Editing an antibody Fv against CutA

The target is the divalent cation tolerance protein CutA, from the DPANN group.

Target sequence: MILIYIPCKDRKEAKSIGKELVSRKLIACANMFPIESIYEWKGNITDDKEIVLLCKTRDGYYNDVARTVKKMHSYEVPAIIKIKADVNKKYGDWIYKETFR

Starting heavy and light chains, each numbered sequentially: VH: DVQLQESGPSLVKPSQTLSLTCSVTGDSFSNFHWSWIRKFPGNRLEYMGYVLSDGDADYNPSLKSRISITRDTSKNQYYLDLNSVTTEDTATYYCANRDGVYWGQGTLVTVSA VL: DIVLTQSPATLSVTPGNSVSLSCRASQSVDRNLHWYQQKSHESPRLLIKAVSIRDSGIPSRFSGSGSGTDFTLSINSVETEDFGMYFCQQDVSQPFTFGGGTKLEIK

The predicted pose of the binder on its target:
């Protein structure tokens, strides 16, 4: 299976994207959690708050998820990060059943 | 339940565009991703590509320069356009959902002068 | 491209006997390996998805196993309705590819 890590500007955006991906069966489920982000902006180290949408889906769906997210995401260049993961068999079976389209 | 039916010409001349329609009846046209698969003489299957519910498509790279898969949700139809065909495009063409649960009956398209 | 090699090309069996069909991938397809049956003059029928999950309405005599690059479709006690072509298919990356098929025929 894969996880897809997607920082969003706020909870409303993360929920909207997560619900759409589940509705289209592109992901089986998503977790959301707050993060603090540190990065350089206009020559200054910036501290910011974001909401991560962590999607769970089958291998092979990354491109479909990424294209959908790019259309909905408020950032011009959103981070959409694929993470390969091993999973217990029964949960992996559920992931495949929930994303079968 | 979901039913698929291919329609279009059975004969196309070389260099022309092959255009097929798949009509979908039953539930959930908007909930599926829709694909085209073809079977060549000699039982070789080729996955041509699919279109997502929002109209984006993903294609077999060998066909990418001449294939288009589009959809019309108001008509519950999706389409194949294959440009610049040759006799090597002669095959039985199937419409199916992306994950291959539902299939049309197939339509034989012959490319001949 | 990911090549799926099926063996044997033809398998002759007497009804009631059990058989195993092999599919080997040129690189790992994870568990994105599916099995289809196609009888003469019919459309393909999905049998097994994601290596081992039977599709709805598929008899329990069909089972799948394997991982990574080496996969098996098993048919326990073959019935006369089971004769036809069997294809494996991967959808981990484009182009999605099918194996060359195994013909299951009556001995």
């Amino acid at each position: 299976m894969i996880l897809i890590y997607i920082p969003c500007k706020d909870r409303k955006e993360a929920k909207s994207i997560g619900k759409e991906l589940v509705s289209r069966k592109l992901i089986a489920c998503a977790n959301m959690f707050p993060i603090e982000s540190i990065y350089e902006w206009k020559g200054n180290i910036t501290d910011d708050k974001e909401i991560v949408l962590l999607c769970k889906t089958r291998d092979g769906y990354y491109n479909d998820v990424a294209r959908t997210v790019k259309k909905m995401h408020s950032y011009e260049v959103p981070a959409i990060i694929k993470i390969k993961a091993d999973v217990n068999k029964k949960y992996g079976d559920w992931i495949y059943k929930e994303t079968f389209r | 339940d979901v039913q698929l039916q291919e329609s279009g010409p059975s004969l196309v001349k070389p260099s022309q565009t092959l255009s097929l329609t798949c009509s979908v009846t039953g539930d959930s046209f908007s909930n599926f991703h829709w694909s085209w698969i073809r079977k060549f003489p000699g039982n070789r299957l080729e996955y041509m590509g699919y279109v997502l519910s929002d109209g984006d498509a993903d294609y077999n790279p060998s066909l990418k320069s001449r294939i288009s898969i589009t959809r019309d949700t108001s008509k519950n139809q999706y389409y194949l356009d294959l440009n610049s065909v040759t006799t090597e495009d002669t095959a039985t063409y199937y419409c199916a959902n992306r994950d291959g649960v539902y299939w049309g009956q197939g339509t034989l398209v012959t490319v001949s002068a | 491209d990911i090549v799926l090699t099926q063996s044997p090309a033809t398998l002759s069996v007497t009804p009631g006997n059990s058989v195993s069909l092999s599919c080997r991938a040129s690189q790992s397809v994870d568990r994105n390996l599916h099995w289809y049956q196609q009888k003469s003059h019919e459309s393909p029928r999905l049998l097994i998805k994601a290596v081992s999950i039977r599709d709805s309405g598929i008899p329990s005599r069909f089972s799948g196993s394997g991982s990574g690059t080496d996969f098996t479709l098993s048919i326990n006690s073959v019935e006369t309705e089971d004769f036809g072509m069997y294809f494996c298919q991967q959808d981990v990356s484009q182009p999605f590819t099918f194996g060359g098929g195994t013909k299951l025929e009556i001995k």

Every structure and binding call here comes from prediction, not measurement.

Trial 1. We begin with light S52D and I53L, in CDR-L2. Light Ser52 only grazes the target's Lys89, while light Ile53 rests against its Asp93 and Lys97. We predict that the pair may render the binder more potent than the starting design. The aspartate forms a salt bridge with Lys89, despite lying near Asp93, and the leucine keeps the old packing. The bridge is a plausible cause, but neither edit is tested alone. Both enter the incumbent, our best design so far.

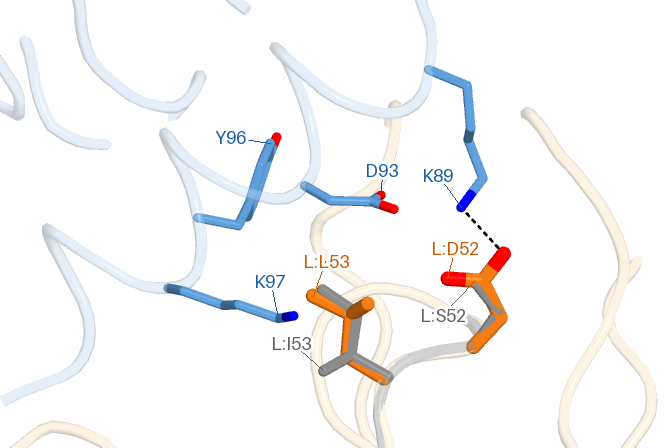
Light S52D and I53L beside target Lys89, Asp93 and Lys97, with old side chains gray, new ones orange and target residues blue. The close-ups each come from a single predicted structure, whose polar contacts are dashed; the discussion ignores those that don't recur across predictions.

Trial 2. Heavy R98E reverses a charge in CDR-H3. The arginine, though near the target's Arg58, packs and hydrogen-bonds with Tyr61 and pairs with Asp64. Adding this edit should, by prediction, make binding far weaker. The glutamate finds the target's Arg101, but it gives up Tyr61 and puts negative charge beside Asp64, which probably outweighs the new salt bridge.

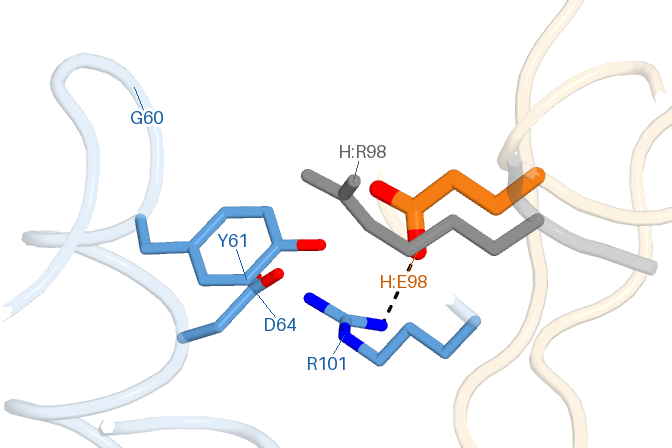
Heavy R98E with target Tyr61, Asp64 and Arg101.

Trial 3. Next come heavy D58I and light D30F. Heavy Asp58, in CDR-H2, lies against the target's Arg67, near Asp64. Light Asp30, in CDR-L1, touches the target's Asp59 and hydrogen-bonds to the Met1 backbone. Seemingly, this variant's predicted affinity is lower than the incumbent's. The isoleucine still meets Arg67, and the phenylalanine lies on Asp59 and Lys84. Both put hydrophobic groups against charged ones, but this trial cannot divide the blame.

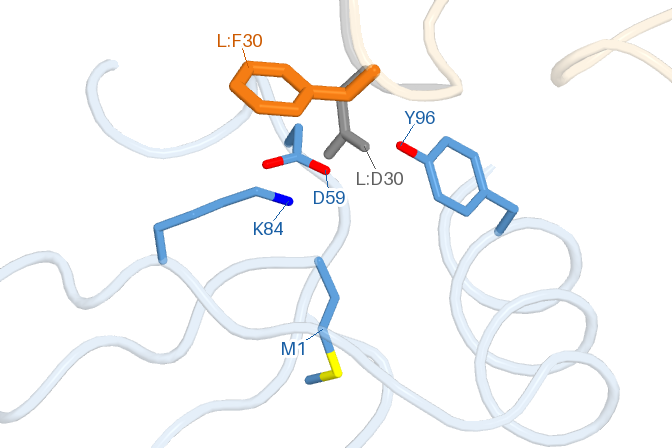
Light D30F with target Met1, Asp59 and Lys84.

Trial 4. Light R31V replaces a CDR-L1 arginine that sits near the target's Lys89, pairs with Asp93 and leans on Tyr96. The predicted affinity call is a decline from the incumbent. Valine makes no lasting contact, and heavy Arg98 also loses its bridge to the target's Asp64. A short, neutral side chain presumably cannot replace the arginine's reach and charge.

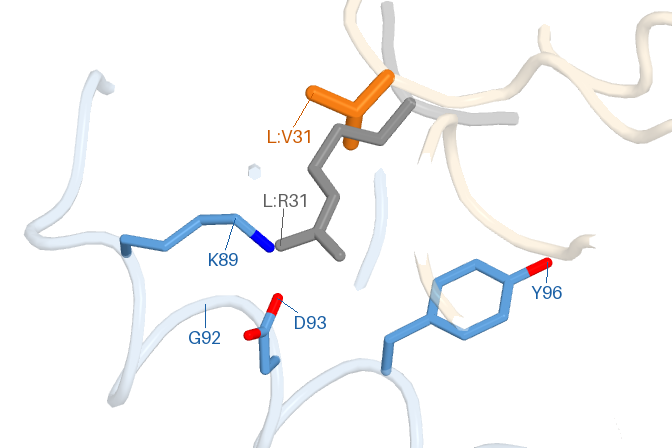
Light R31V with target Lys89, Asp93 and Tyr96.

Trial 5. Now we take heavy D58I alone, replacing the aspartate beside the target's Asp64 and Arg67. Our model estimates that it diminishes binding. Isoleucine keeps the Arg67 contact and removes a like-charge pairing, yet this edit carries a cost by itself. Perhaps such a charged patch prefers a polar neighbor.

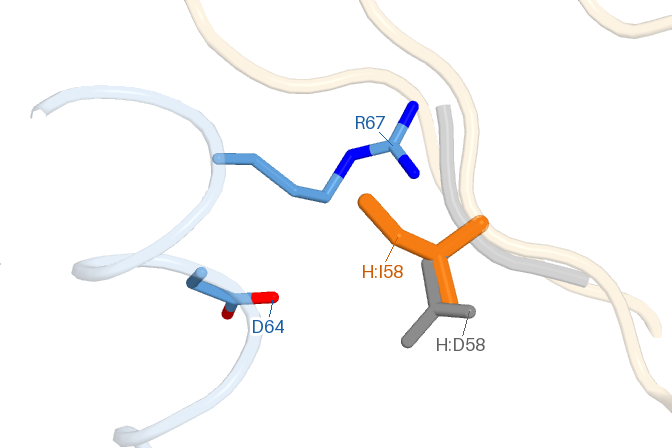
Heavy D58I with target Asp64 and Arg67.

Trial 6. Light R31K and D52N alter the arginine on the target's Asp93 and Tyr96, and the aspartate paired with Lys89. Together they may render the binder less potent than the incumbent, the prediction says. The lysine only brushes Tyr96, and the asparagine scarcely reaches Lys89. Both salt bridges vanish, so either edit could be responsible. Notice that keeping a positive charge does not preserve the arginine's contacts here.

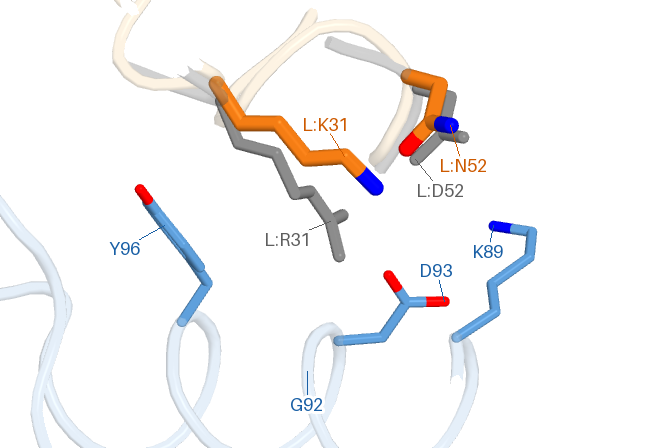
Light R31K and D52N with target Lys89, Asp93 and Tyr96.

Trial 7. Light R31F and L53F put aromatic rings where the arginine meets the target's Asp93 and Tyr96, and where the leucine meets Asp93 and Lys97. Adding them is expected to make binding much weaker. No reliable bound arrangement emerges, so we have no new contacts to read. Lost charge or added bulk could be the cause.

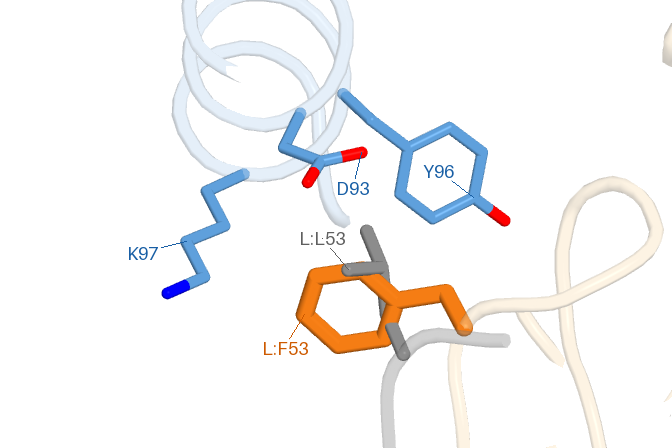
Light L53F with target Asp93, Tyr96 and Lys97.

Trial 8. Light D30E lengthens by one carbon the acid that touches the target's Asp59 and Met1 backbone. This variant's computed affinity appears higher than the incumbent's. The glutamate stays against Asp59 but trades the Met1 hydrogen bond for a salt bridge with Lys84. The extra length probably makes that lysine easier to reach, and the edit joins the incumbent.

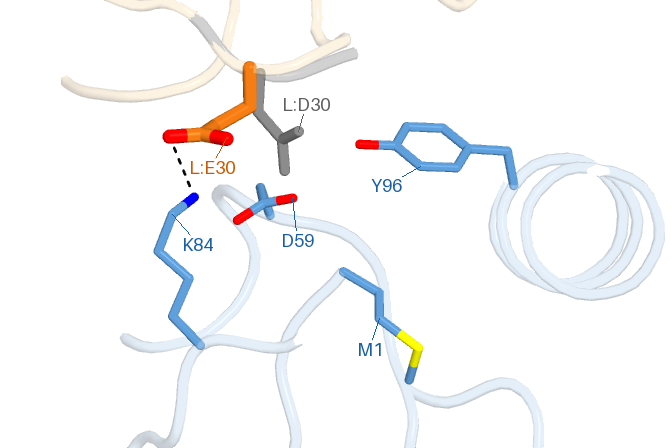
Light D30E with target Met1, Asp59 and Lys84.

Trial 9. Heavy S53E changes a CDR-H2 serine that hardly touches the target's Arg24. The affinity forecast shows no real departure from the incumbent. The glutamate lies against Arg24 and pairs with Arg101, while light Leu53 loses touch with the target's Lys97. A new salt bridge need not bring a net gain, and we leave this edit behind.

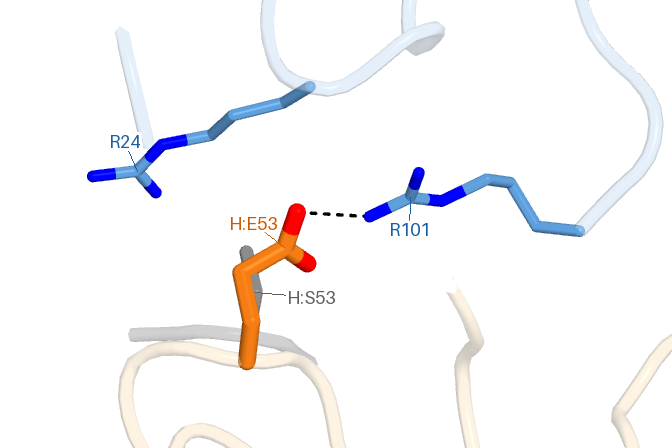
Heavy S53E with target Arg24 and Arg101.

Trial 10. Light A50L enlarges a CDR-L2 alanine that sits against the target's Tyr96. Our model estimates that this sharply diminishes binding. The leucine touches both Tyr96 and Asp93, but light Arg31 loses its bridge to Asp93, and heavy Arg98 its bridge to Asp64. The added bulk likely disturbs the fit well beyond its own site.

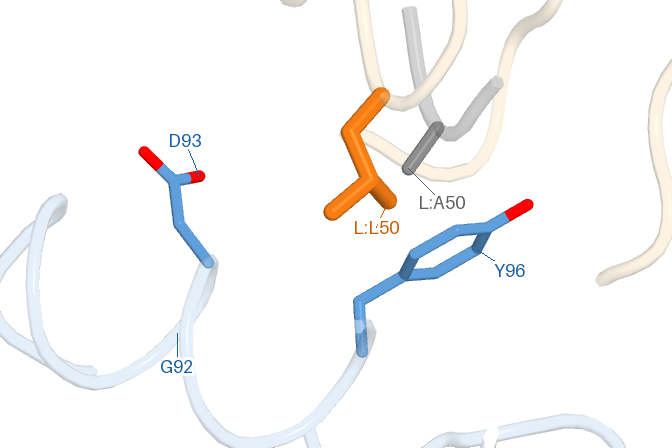
Light A50L with target Asp93 and Tyr96.

Trial 11. Heavy D58R reverses the charge of the aspartate near the target's Asp64. By prediction, it may leave the binder about as potent as the incumbent, which stays. The arginine pairs with Asp64 but also presses against the like-charged Arg67, so attraction and repulsion may cancel. This position seems to accept either charge more readily than isoleucine.

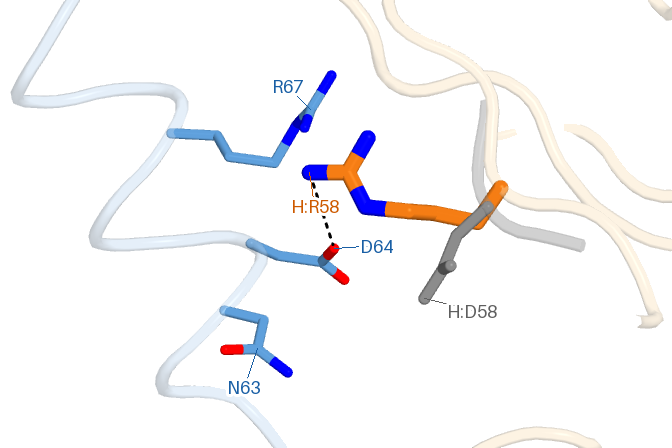
Heavy D58R with target Asp64 and Arg67.

Trial 12. Here we combine heavy Y50F and light V92T. The tyrosine, in CDR-H2, packs and hydrogen-bonds with the target's Asp64, while the valine, in CDR-L3, skims Asp59 and Gly60. Adding the pair should weaken predicted binding. Phenylalanine loses the hydrogen bond and nearly all contact with Asp64, and threonine just brushes Gly60. The missing hydroxyl is the likelier cause, though it is not isolated.

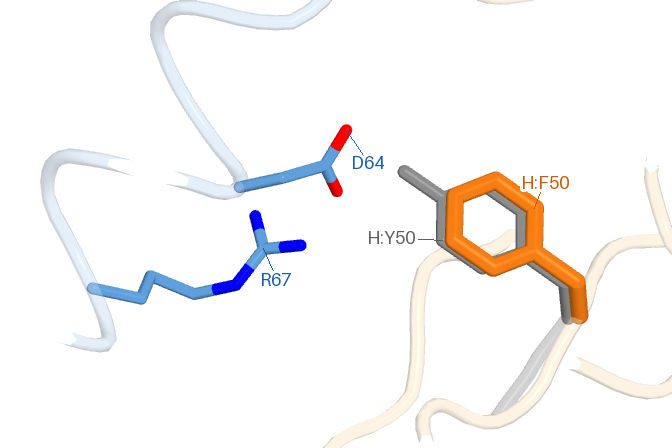
Heavy Y50F with target Asp64 and Arg67.

Trial 13. Light N32E changes a CDR-L1 asparagine that rests on the target's Asp59 and hydrogen-bonds to its backbone and to Tyr96. The modelled affinity seems higher than the incumbent's. The glutamate nestles among Arg58, Asp59, Gly60 and Tyr96, pairing with Arg58 and hydrogen-bonding to the backbone of Asp59 and Gly60. A carboxylate apparently suits this loop, accepting backbone hydrogen bonds while meeting a positive charge. We carry it forward.

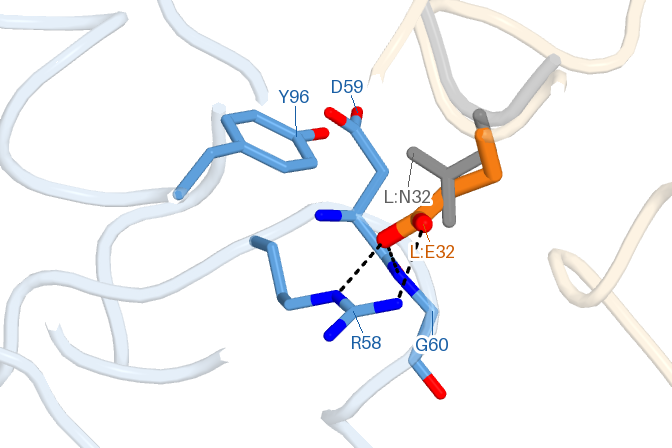
Light N32E with target Arg58, Asp59, Gly60 and Tyr96.

Trial 14. Light E32K swaps that glutamate, held by the target's Arg58 and the loop backbone, for lysine. The predicted affinity call is a steep decline from the incumbent. The complex has no dependable arrangement to inspect. Lysine would presumably repel Arg58, and its charged amine cannot accept those hydrogen bonds.

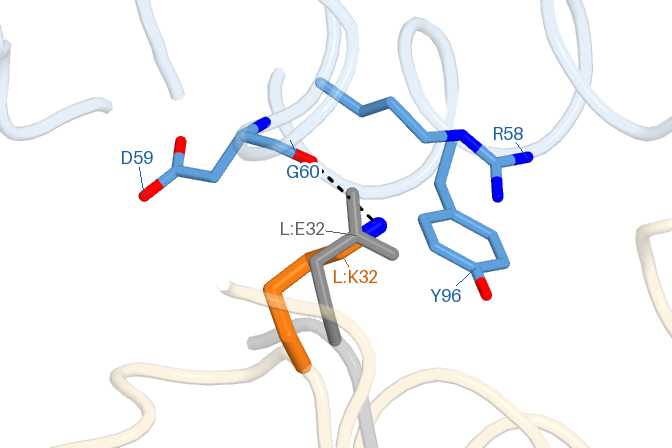
Light E32K with target Arg58, Asp59 and Gly60.

Trial 15. Light A50G removes the methyl group resting on the target's Tyr96. Our model estimates that binding is essentially unchanged, so the alanine stays. Glycine hardly touches Tyr96, while light Arg31 gains a backbone hydrogen bond to it. Taken with the leucine result, this suggests that being small matters more here than the methyl's packing.

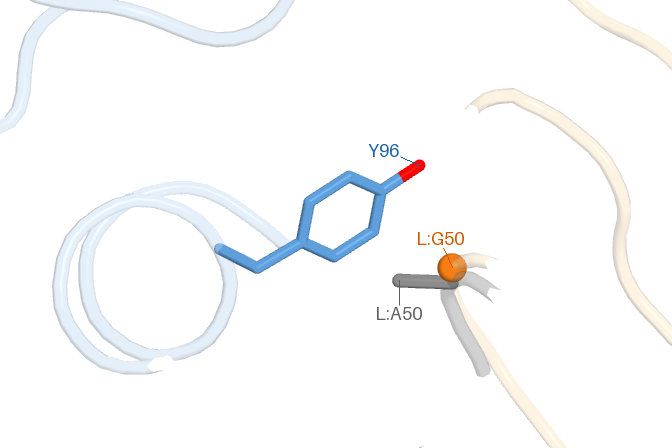
Light A50G with target Tyr96.

Trial 16. Light E32H puts histidine in place of the glutamate that pairs with the target's Arg58 and bonds to the Asp59 and Gly60 backbone. We predict that it may render the binder far less potent than the incumbent. Histidine still touches Arg58 and Asp59, but without the salt bridge or hydrogen bonds, and light Arg31 loses its bridge to the target's Asp93. Polarity alone seems insufficient.

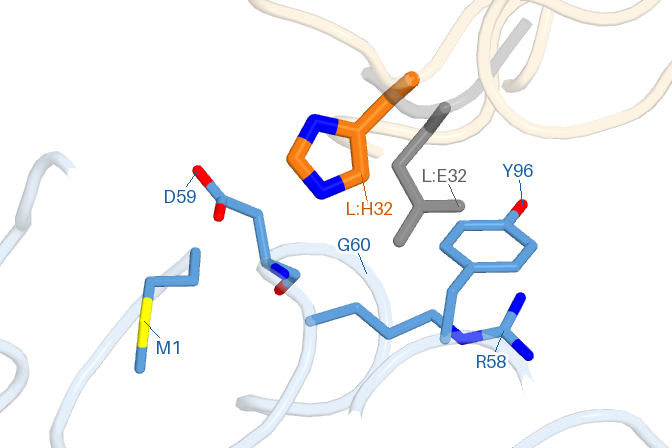
Light E32H with target Arg58, Asp59 and Gly60.

Trial 17. Light E32L offers a hydrophobic side chain of similar size in place of the glutamate at the target's Arg58 loop. Adding it is predicted to make binding much weaker. Leucine lies against Asp59 and Tyr96 but makes no polar bonds, and heavy Asp99 loses its hydrogen bond to the target's Tyr61. Filling the space evidently cannot replace the carboxylate.

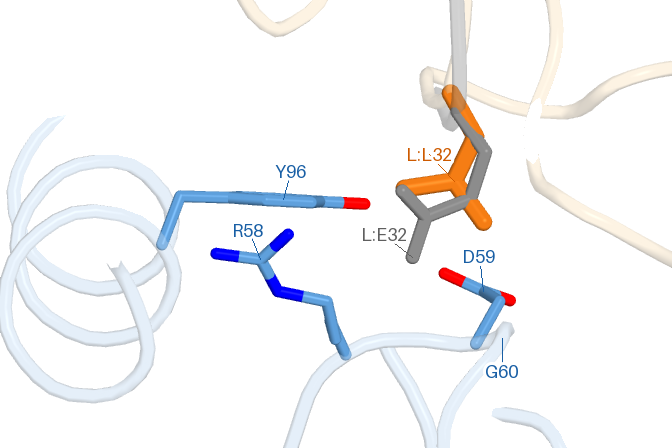
Light E32L with target Arg58, Asp59, Gly60 and Tyr96.

The best design overall is the incumbent from trial 13, carrying light D30E, N32E, S52D and I53L with the heavy chain unchanged. It is predicted to bind far better than the start, with a confidently modelled interface.

Final sequences: VH: DVQLQESGPSLVKPSQTLSLTCSVTGDSFSNFHWSWIRKFPGNRLEYMGYVLSDGDADYNPSLKSRISITRDTSKNQYYLDLNSVTTEDTATYYCANRDGVYWGQGTLVTVSA VL: DIVLTQSPATLSVTPGNSVSLSCRASQSVERELHWYQQKSHESPRLLIKAVDLRDSGIPSRFSGSGSGTDFTLSINSVETEDFGMYFCQQDVSQPFTFGGGTKLEIK

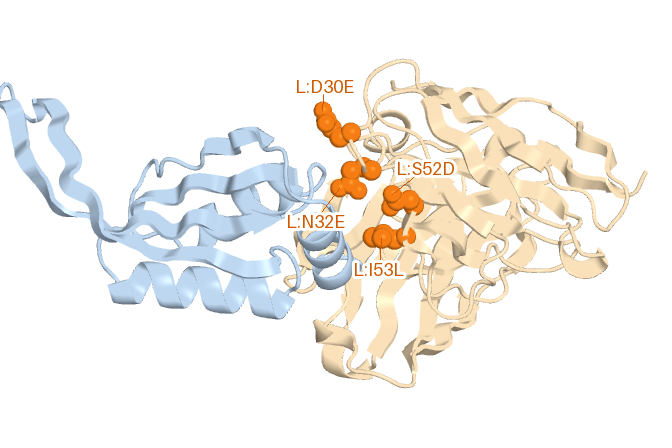
The whole final complex, with the target pale blue, the binder pale orange and the side chains that differ from the start as orange spheres.

So what does CutA want? The predictions favor well-placed charges. On the light chain, they favor glutamate at 32 for the target's Arg58 and adjoining backbone, glutamate at 30 for Lys84, and arginine at 31 for Asp93 and Tyr96. Light position 50 should stay small. Light Asp52, facing the target's Lys89, and light Leu53 are favored as a pair.

On the heavy chain, the predictions favor keeping Arg98 against the target's Tyr61 and Asp64, probably the Tyr50 hydroxyl for Asp64, and a charged residue at 58. Other contacts persist but are untested. Heavy Asp54 and Asp56 meet the target's Arg24, Arg67 and Lys71, and heavy Asp99 engages its Arg58, Tyr61 and Arg101. Heavy Val101 and light Leu46 and Lys49 gather around the target's Phe100.

The predictions disfavor reversing the charge at heavy 98 or light 32, adding bulk at light 50, and trading these charged side chains for hydrophobic ones. They also give little reason to add a salt bridge that sacrifices existing contacts or lands beside a like charge without compensation.